# Building a binder against chloramphenicol phosphotransferase

## The target and its site

Our target is chloramphenicol phosphotransferase from the cyanobacterium Gloeocapsopsis dulcis, an enzyme that adds phosphate to the antibiotic chloramphenicol. The chain shown may be one domain of the full protein. The binder is a small helical protein of 77 residues.

Target sequence: MLIILNGVPNAGKTSVAKVIQAKIPNTVHLEVDALRNMYAWMPIEDAIHIALENAKSIIPNFLHRGMNVVIDYPLDPYWHSYLVNDLPEGIKVQTFTLRPRLDVVTKTRGEREISSELSERIRYLYATNMNDPSLGVFIDNSELTANETAGILLEEMGLDV

Starting binder sequence: SAEEVLAMSDEGAREAIRKFFASLYKEIRSSPAGTKADLAELWSIFDPERIDKVTSEEAARQFEAMEKLREKVRARQ

Computed backbone of the complex, before any changes:
């Protein structure tokens, strides 16, 4: 199956994706930032297009081998639709958006400080992208650990792990 | 300028584009000529998650892109 974890920076997507990968056998964590790191700077929209085009090309290779894929990245409805279109027949897709409260996600969570610029980016994304129902099941993980959040997602997927 | 940014250390160049971003972000938000599209363009240029990986060469290109955006906004005033 394909599992899509959407959310703004600092929403906990990567930590949750790692827990899911550890709990579901034969699962790949596709890190879009690793694809993004292969090339020099260009405007983010252009860089994202290339990275997501490559991700879309790679995902079926794992799925055809009977592997699961979890991908985490901030998505809008356009890029979400792009990723889920033209998947192999019979592939189950489940999308979750981690949507903690704005006052939680714009502040330091854990050891690292959130820069003023990153905080403004998060507010911008909440104002423009975070309410569309095409972005799957919305999870308020403001008060949840990565393990607790992953547990909720596994229940929503109907998985016993 | 973009040439001045290119001549900086990576750390100095990162600080220069942070400062320019902050100034331009405020200008677009406070200007009657600033639009939602201008903010989207600014956010396509400046990535706060990756600033620590930016070289002086990359920072110079970002600085030049921000200069062009600023000129577009000011031309509408």
């Amino acid at each position: 199956m394909l599992i899509i974890l959407n959310g703004v920076p600092n929403a906990g997507k990567t930590s949750v994706a790692k827990v899911i990968q550890a709990k579901i056998p034969n699962t790949v964590h596709l890190e879009v930032d690793a694809l993004r790191n292969m090339y020099a700077w260009m405007p983010i929209e252009d860089a994202i297009h290339i990275a997501l085009e490559n991700a879309k090309s790679i995902i079926p290779n794992f799925l055809h081998r009977g592997m699961n894929v979890v991908i985490d990245y901030p998505l809008d409805p356009y890029w979400h639709s792009y990723l889920v279109n033209d998947l192999p027949e019979g592939i189950k897709v489940q999308t979750f958006t981690l949507r903690p409260r704005l006052d939680v996600v714009t502040k330091t969570r854990g050891e690292r400080e959130i820069s003023s610029e990153l905080s403004e980016r998060i507010r911008y994304l909440y104002a423009t992208n975070m309410n569309d129902p095409s972005l799957g099941v919305f999870i308020d993980n403001s008060e949840l650990t990565a393990n607790e959040t992953a547990g909720i997602l596994l229940e929503e997927m109907g998985l016993d792990v | 300028s973009a040439e001045e940014v290119l001549a900086m250390s990576d750390e100095g160049a990162r600080e220069a584009i942070r400062k320019f971003f902050a100034s331009l972000y405020k200008e677009i938000r406070s200007s009657p000529a600033g639009t939602k599209a201008d903010l989207a363009e600014l956010w396509s240029i400046f990535d706060p998650e990756r600033i620590d990986k930016v070289t002086s060469e990359e920072a110079a290109r970002q600085f030049e892109a921000m200069e062009k955006l600023r000129e577009k906004v000011r031309a509408r005033q």

Everything here, structures and outcomes alike, comes out of computation; nobody has yet checked any of it at the bench.

Picture the site as two surfaces. One is a target helix carrying Glu117, Glu120, Arg121 and Tyr124. The other is a stretch around Trp41, Pro43, Ile44 and Glu45, with Arg36 and Asn37 close by.

In the starting model, binder helix 2 lays Phe21 on Glu117 and Tyr25 on Glu120. Helix 3 sets Trp43 against Glu120, Arg121 and Tyr124. The loop after it, residues 46 to 50, reaches Glu117, Ile44, Pro9 and Asn37, and helix 4 covers Trp41 with Glu58, Arg61 and Gln62. Each mutant below is compared with the running best, the strongest design so far.

## Glu117, Glu120 and Trp41

For binding to the target, Arg29 to Glu with Phe46 to His is predicted to be detrimental. In the running best, Arg29 on helix 2 only grazes Glu120, while Phe46 in the loop rests on Glu117. The mutant gives no reliable model, so its new contacts are unknown. One plausible factor is charge: Glu29 would put a negative group near the target's negative Glu120. The running best stays as it was.

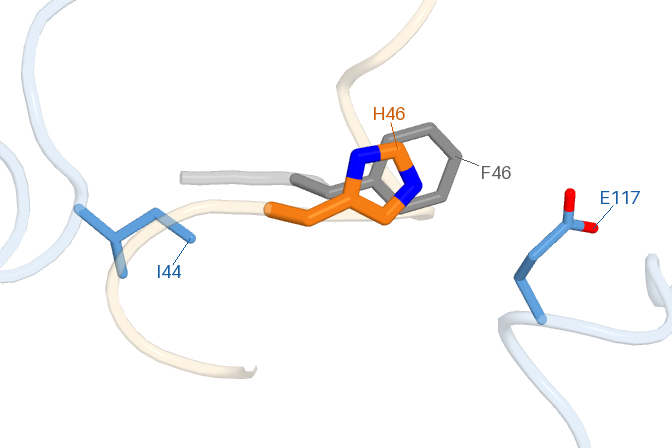
Phe46 to His on the binder, with target residues Ile44 and Glu117; the old side chain is gray, the new one orange and the target blue. The close-ups each come from a single predicted structure, whose polar contacts are dashed; the text goes by what most predictions agree on, which may be fewer bonds.

The mutant with Phe21 to His and Arg61 to Lys should, by prediction, bind the target about as the running best does. Phe21, on helix 2, packs against Glu117, and His21 keeps only a light touch there. On helix 4, Lys61 still lies on Trp41 as Arg61 did, perhaps because both offer a long side chain to cover the ring. Neither substitution is carried forward.

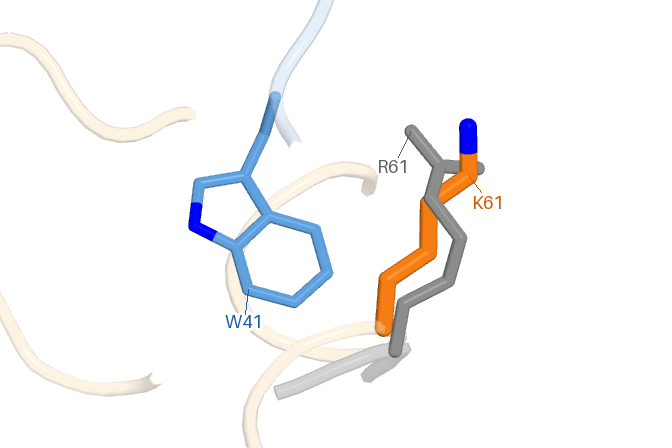
Arg61 to Lys on the binder, beside target residue Trp41.

Next, Ile45 to Val, again with Arg61 to Lys: probably looser than the running best, the model says. Ile45 sits on helix 3, and its backbone hydrogen-bonds to Trp41. That bond does not come from the side chain, so the contacts don't explain the loss, and the mutant's own pose is too uncertain to help. Lys61 was tolerated a moment ago, which turns suspicion towards Val45 without proving it. The running best is unchanged.

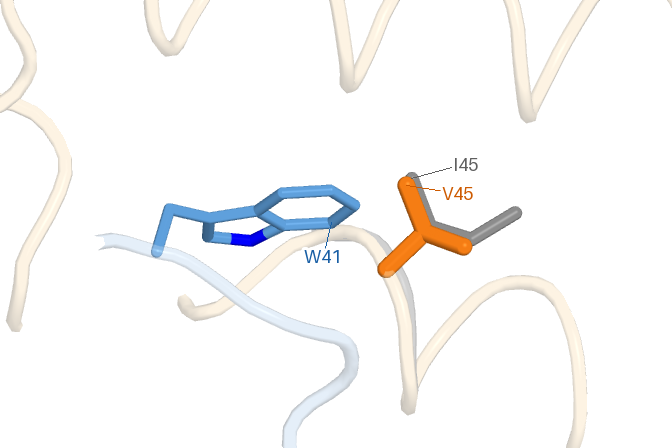
Ile45 to Val on the binder, laid onto the earlier design's pose, with target residue Trp41.

Arg18 to Gln with Tyr25 to Met, predicted effect: neutral for binding. Both residues are on helix 2. Arg18 brushes Glu117, and Gln18 does the same. Tyr25 hydrogen-bonds to Glu120 and packs on it, whereas Met25 holds no steady contact with the target. We might expect that to cost something, and the contacts don't show why it doesn't. The running best keeps Arg18 and Tyr25.

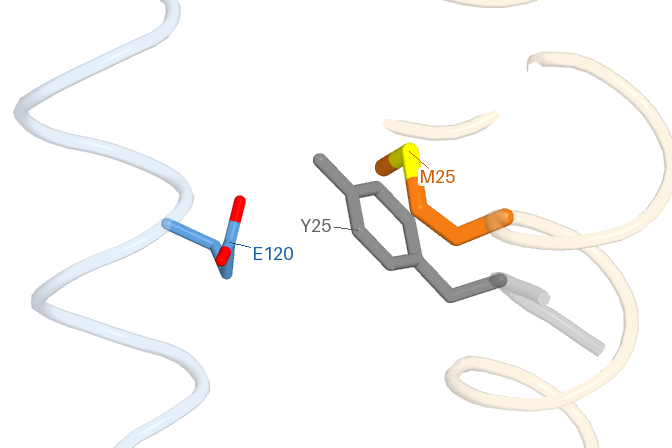
Tyr25 to Met on the binder, beside target residue Glu120.

## Position 44 and the charge on Glu117

Ser44 to Asn and Arg61 to Met versus the running best, on predicted binding: advantage to the variant. Ser44, on helix 3, shares a backbone-to-backbone hydrogen bond with Ile44 of the target. Asn44 keeps it, and its side chain adds hydrogen bonds to the backbone of Ile44 and Glu45 while packing on Pro43 and Glu45. Met61 still covers Trp41. The polar amide of Asn probably helps by bonding to exposed backbone, though the two substitutions are not separated. Both carry forward.

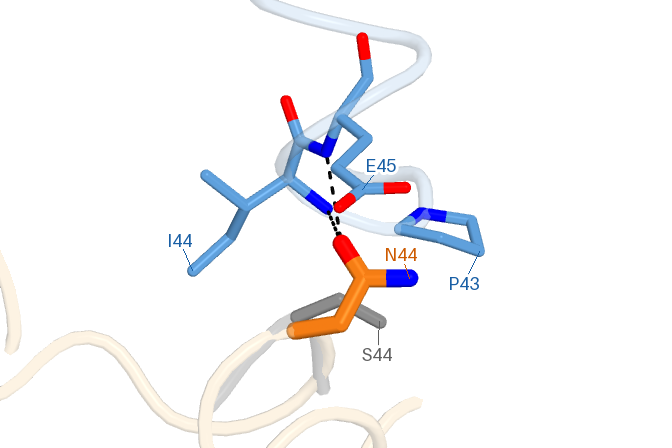
Ser44 to Asn on the binder, with target residues Pro43, Ile44 and Glu45.

Ala22 to Arg, Ser30 to Glu and Leu39 to Ile: binding is predicted to improve over the running best. Ala22, on helix 2, makes no steady contact, but Arg22 packs on Glu117 and forms a salt bridge with it. Opposite charges make that a natural candidate for the gain. Ile39, on helix 3, now packs on Tyr124, which Leu39 did not, while position 30 stays out of contact. We can't divide the credit, and all three substitutions join the running best.

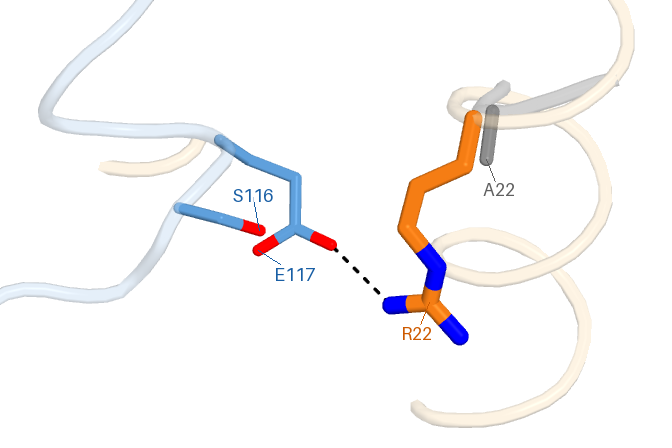
Ala22 to Arg on the binder, with target residues Ser116 and Glu117.

For binding to the target, Asn44 to Asp with Glu49 to Arg and Arg50 to Lys is predicted to be strongly detrimental. Before the change, Asn44 bonds to the backbone of Ile44 and Glu45, Glu49 packs on Pro9, and Arg50 pairs with Asp33, packs on Arg36 and hydrogen-bonds to Asn37. The mutant has no trustworthy pose. Asp44 would set a negative charge near Glu45, a likely source of strain, but three changes came together. The running best stands.

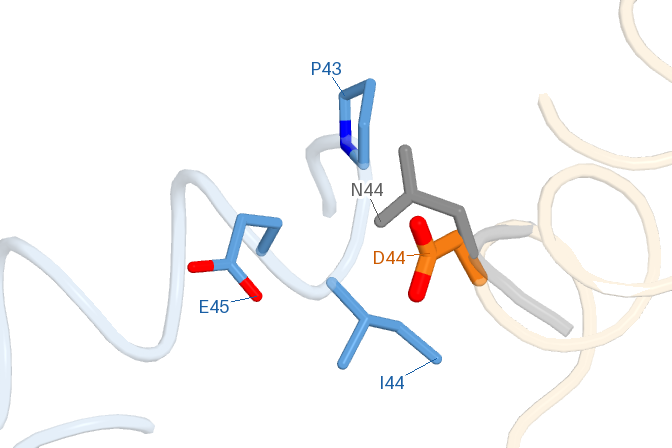
Asn44 to Asp on the binder, laid onto the earlier design's pose, with target residues Pro43, Ile44 and Glu45.

The mutant with Arg22 to Ala, Asn44 to Ser and Ala65 to Leu should, by prediction, bind the target less avidly than the running best. Ala22 gives up the salt bridge with Glu117. Ser44 keeps its hydrogen bonds to Ile44 and Glu45 but no longer packs on Pro43. Leu65, on helix 4, gains contact with Trp41 and Pro43, which evidently doesn't make up the difference. Losing a charge pair is a reasonable suspect, and the running best is kept.

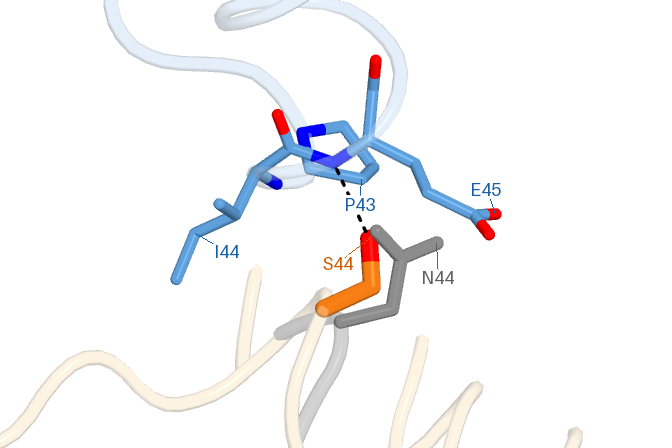
Asn44 to Ser on the binder, with target residues Pro43, Ile44 and Glu45.

## Arg36, Trp41 and the helix 2 face

Consider Arg18 to Tyr, Phe21 to Gln, Ala40 to Val and Arg50 to Pro: probably much looser than the running best, according to the model. Arg18 and Phe21 both pack on Glu117, Ala40 on helix 3 grazes Tyr124, and Arg50 holds Asp33, Arg36 and Asn37. No dependable pose shows what replaces them. Pro50 can't offer the charge or side-chain hydrogen bonding of Arg50, which may matter, but no single change can be blamed. Nothing is carried forward.

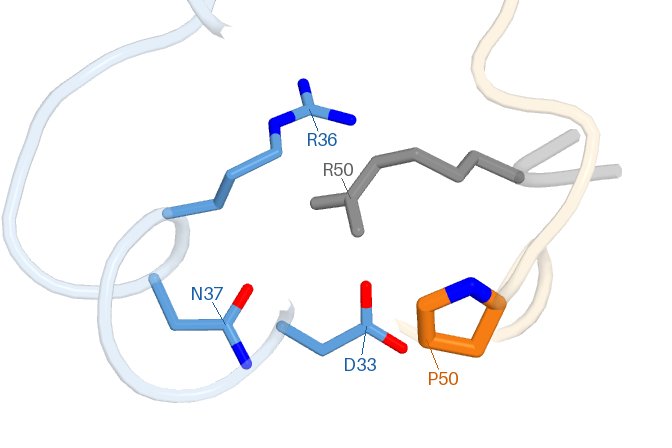
Arg50 to Pro on the binder, with target residues Asp33, Arg36 and Asn37.

Met61 to Arg with Gln62 to Met, predicted effect: neutral for binding. Both positions are on helix 4 over Trp41, and both new side chains still pack on it. Nearby, Glu58 also picks up contact with Ala40 of the target. The broad Trp41 ring probably accepts several kinds of side chain. The running best keeps Met61 and Gln62.

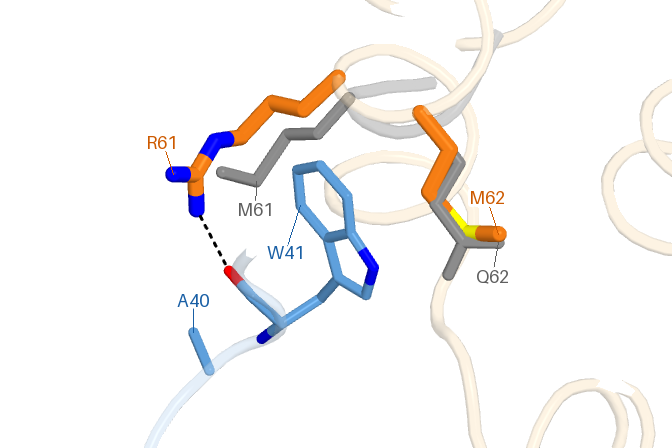
Met61 to Arg and Gln62 to Met on the binder, with target residues Ala40 and Trp41.

Phe21 to Leu, Arg22 to Phe and Arg29 to Gln versus the running best, on predicted binding: advantage to the running best. Leu21 barely meets Glu117. Phe22 packs on Ser116 and Glu117 but, having no charge, cannot keep the salt bridge, a likely part of the cost. Gln29 loses its slight touch on Glu120, and Tyr25 drops its contacts there too. Lys53 gains a hydrogen bond to Asn37. The running best remains.

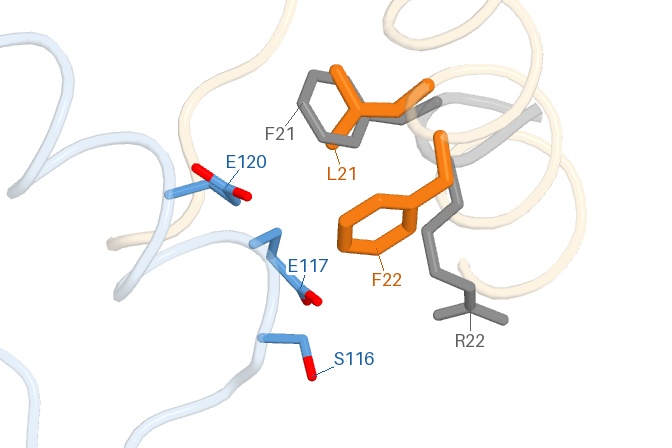
Arg22 to Phe and Phe21 to Leu on the binder, with target residues Ser116, Glu117 and Glu120.

## The loop at position 48 and its surroundings

Glu4 to Arg, Lys36 to Glu, Pro48 to Tyr and Ala65 to Lys: binding is predicted to improve over the running best. In the loop, Pro48 packs on Glu117, Leu118 and Arg121; Tyr48 concentrates on Arg121, packing there and adding a hydrogen bond. Lys65 now covers Trp41, Glu36 grazes Tyr124, and position 4 touches nothing. Asp47 and Arg50 give up their salt bridges with Arg36 and Asp33. Tyr48's polar hydroxyl may help offset that, but the credit is shared. All four substitutions carry forward.

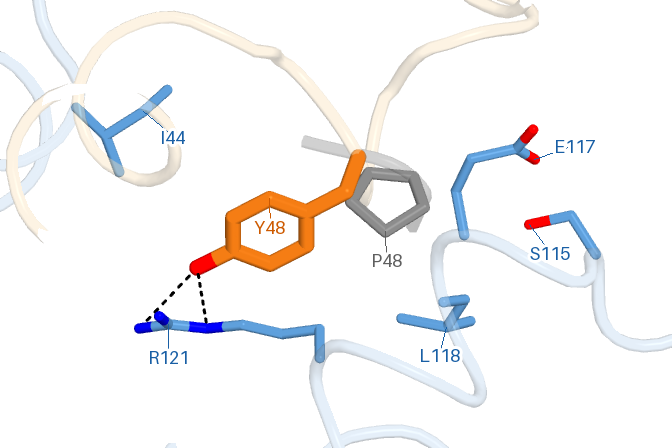
Pro48 to Tyr on the binder, with target residues Ile44, Ser115, Glu117, Leu118 and Arg121.

For binding to the target, Arg18 to Leu with Tyr25 to Arg, Arg29 to Gln and Met61 to Phe is predicted to be strongly detrimental. Arg18 by now has a salt bridge with Glu117; Leu18 still packs there but carries no charge to keep it, a probable loss. Arg25 trades Tyr25's hydrogen bond and packing for a salt bridge with Glu120. Phe61 stays on Trp41. Arg22, Ile39 and Trp43 also lose contacts, so the damage can't be pinned on one change. The running best holds.

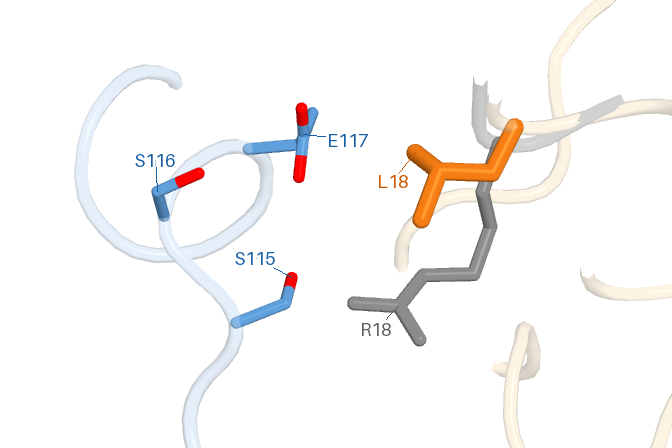
Arg18 to Leu on the binder, with target residues Ser115, Ser116 and Glu117.

The mutant with Glu36 to Asp and Arg50 to Phe should, by prediction, bind the target far less avidly than the running best. Asp36 loses a faint touch on Tyr124. Phe50 packs on Asp33 and Arg36 and removes a positive charge from beside Arg36, yet it forfeits the hydrogen bond to Asn37. Phe's side chain cannot form that bond, which probably contributes. Neither change is kept.

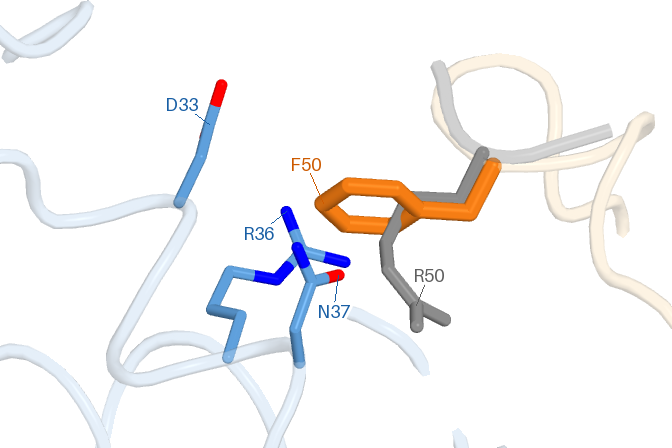
Arg50 to Phe on the binder, with target residues Asp33, Arg36 and Asn37.

## Tyr124 and the centre of helix 3

Now Arg22 to Ser, Trp43 to Gln and Gln62 to Leu: probably much looser than the running best, by the model's estimate. Arg22 pairs with Glu117, Trp43 spans Glu120, Arg121 and Tyr124, and Gln62 lies on Trp41. The mutant's pose is unreliable. Gln43 lacks the large aromatic surface of Trp43, a plausible cause, though Arg22 changes as well. The running best is retained.

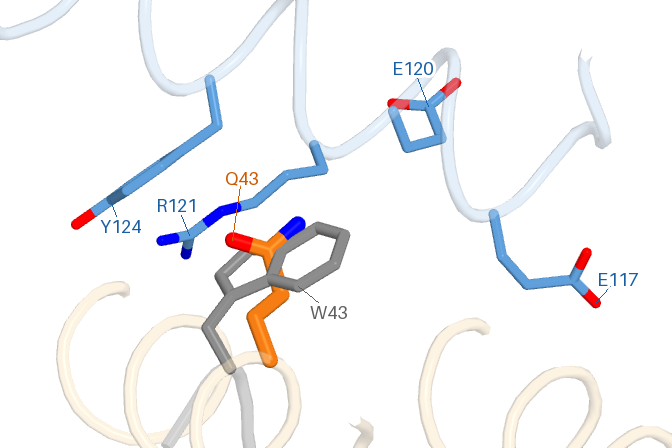
Trp43 to Gln on the binder, with target residues Glu117, Glu120, Arg121 and Tyr124.

Ile39 to Tyr with Ala40 to Arg and Gln62 to Arg, predicted effect: strongly unfavorable for binding. Arg40 wins a salt bridge with Glu45, and Arg62 still packs on Trp41. Yet Tyr39 loses Tyr124, the backbone of Ile45 loses its bond to Trp41, and Tyr48 loses its bond to Arg121. Larger side chains at 39 and 40 may disturb the helix's seating. The running best is unchanged.

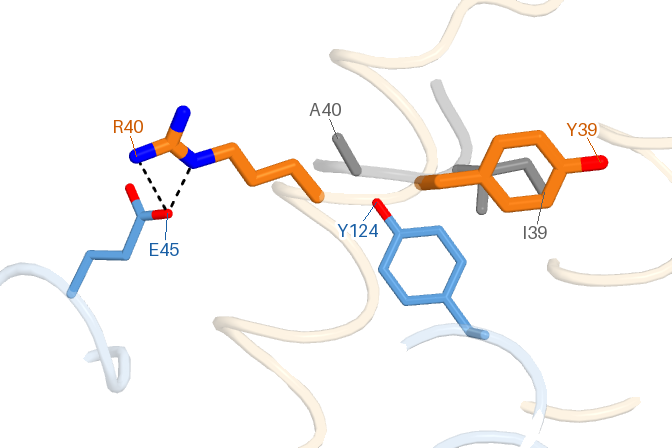
Ala40 to Arg and Ile39 to Tyr on the binder, with target residues Glu45 and Tyr124.

## The whole interface

The overall best is therefore the design that took on Tyr48 and Lys65, on top of Asn44, Met61, Arg22, Glu30 and Ile39. It is predicted to bind far better than the start.

Final binder sequence: SAERVLAMSDEGAREAIRKFFRSLYKEIRESPAGTEADIAELWNIFDYERIDKVTSEEAAMQFEKMEKLREKVRARQ

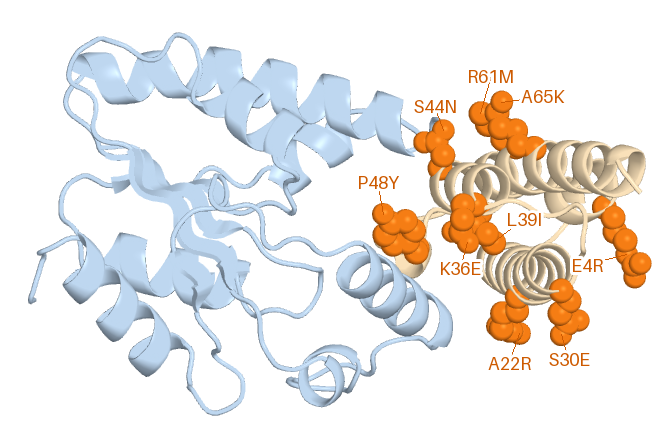
The whole final complex, with the target pale blue, the binder pale orange, and the side chains that differ from the start as orange spheres.

## What this target wants from a binder

The predictions favor positive charge facing Glu117. Arg22 came in with a gain, and Ala, Phe and Ser there all sat in losing mutants. Arg18 looks useful in the final design, although Gln was tolerated early on. Keep acid away from position 29, near Glu120.

At position 44, they favor Asn, small and polar, bonding to the backbone of Ile44 and Glu45; Ser is a weaker candidate, and Asp looks risky. At 43, keep the broad aromatic Trp, and at 39, Ile. In the loop, Tyr48 suits Arg121, and Arg50 seems worth protecting: Lys, Pro and Phe all appeared in heavy losses, always with company.

Trp41 is more forgiving. Position 61 keeps its contact with Arg, Lys, Met or Phe, and Lys65 adds cover. Most of these lessons come from combined substitutions, so treat them as leads to test one at a time. And remember that a new contact, even a salt bridge, doesn't guarantee a better predicted binder if its neighbours lose their places.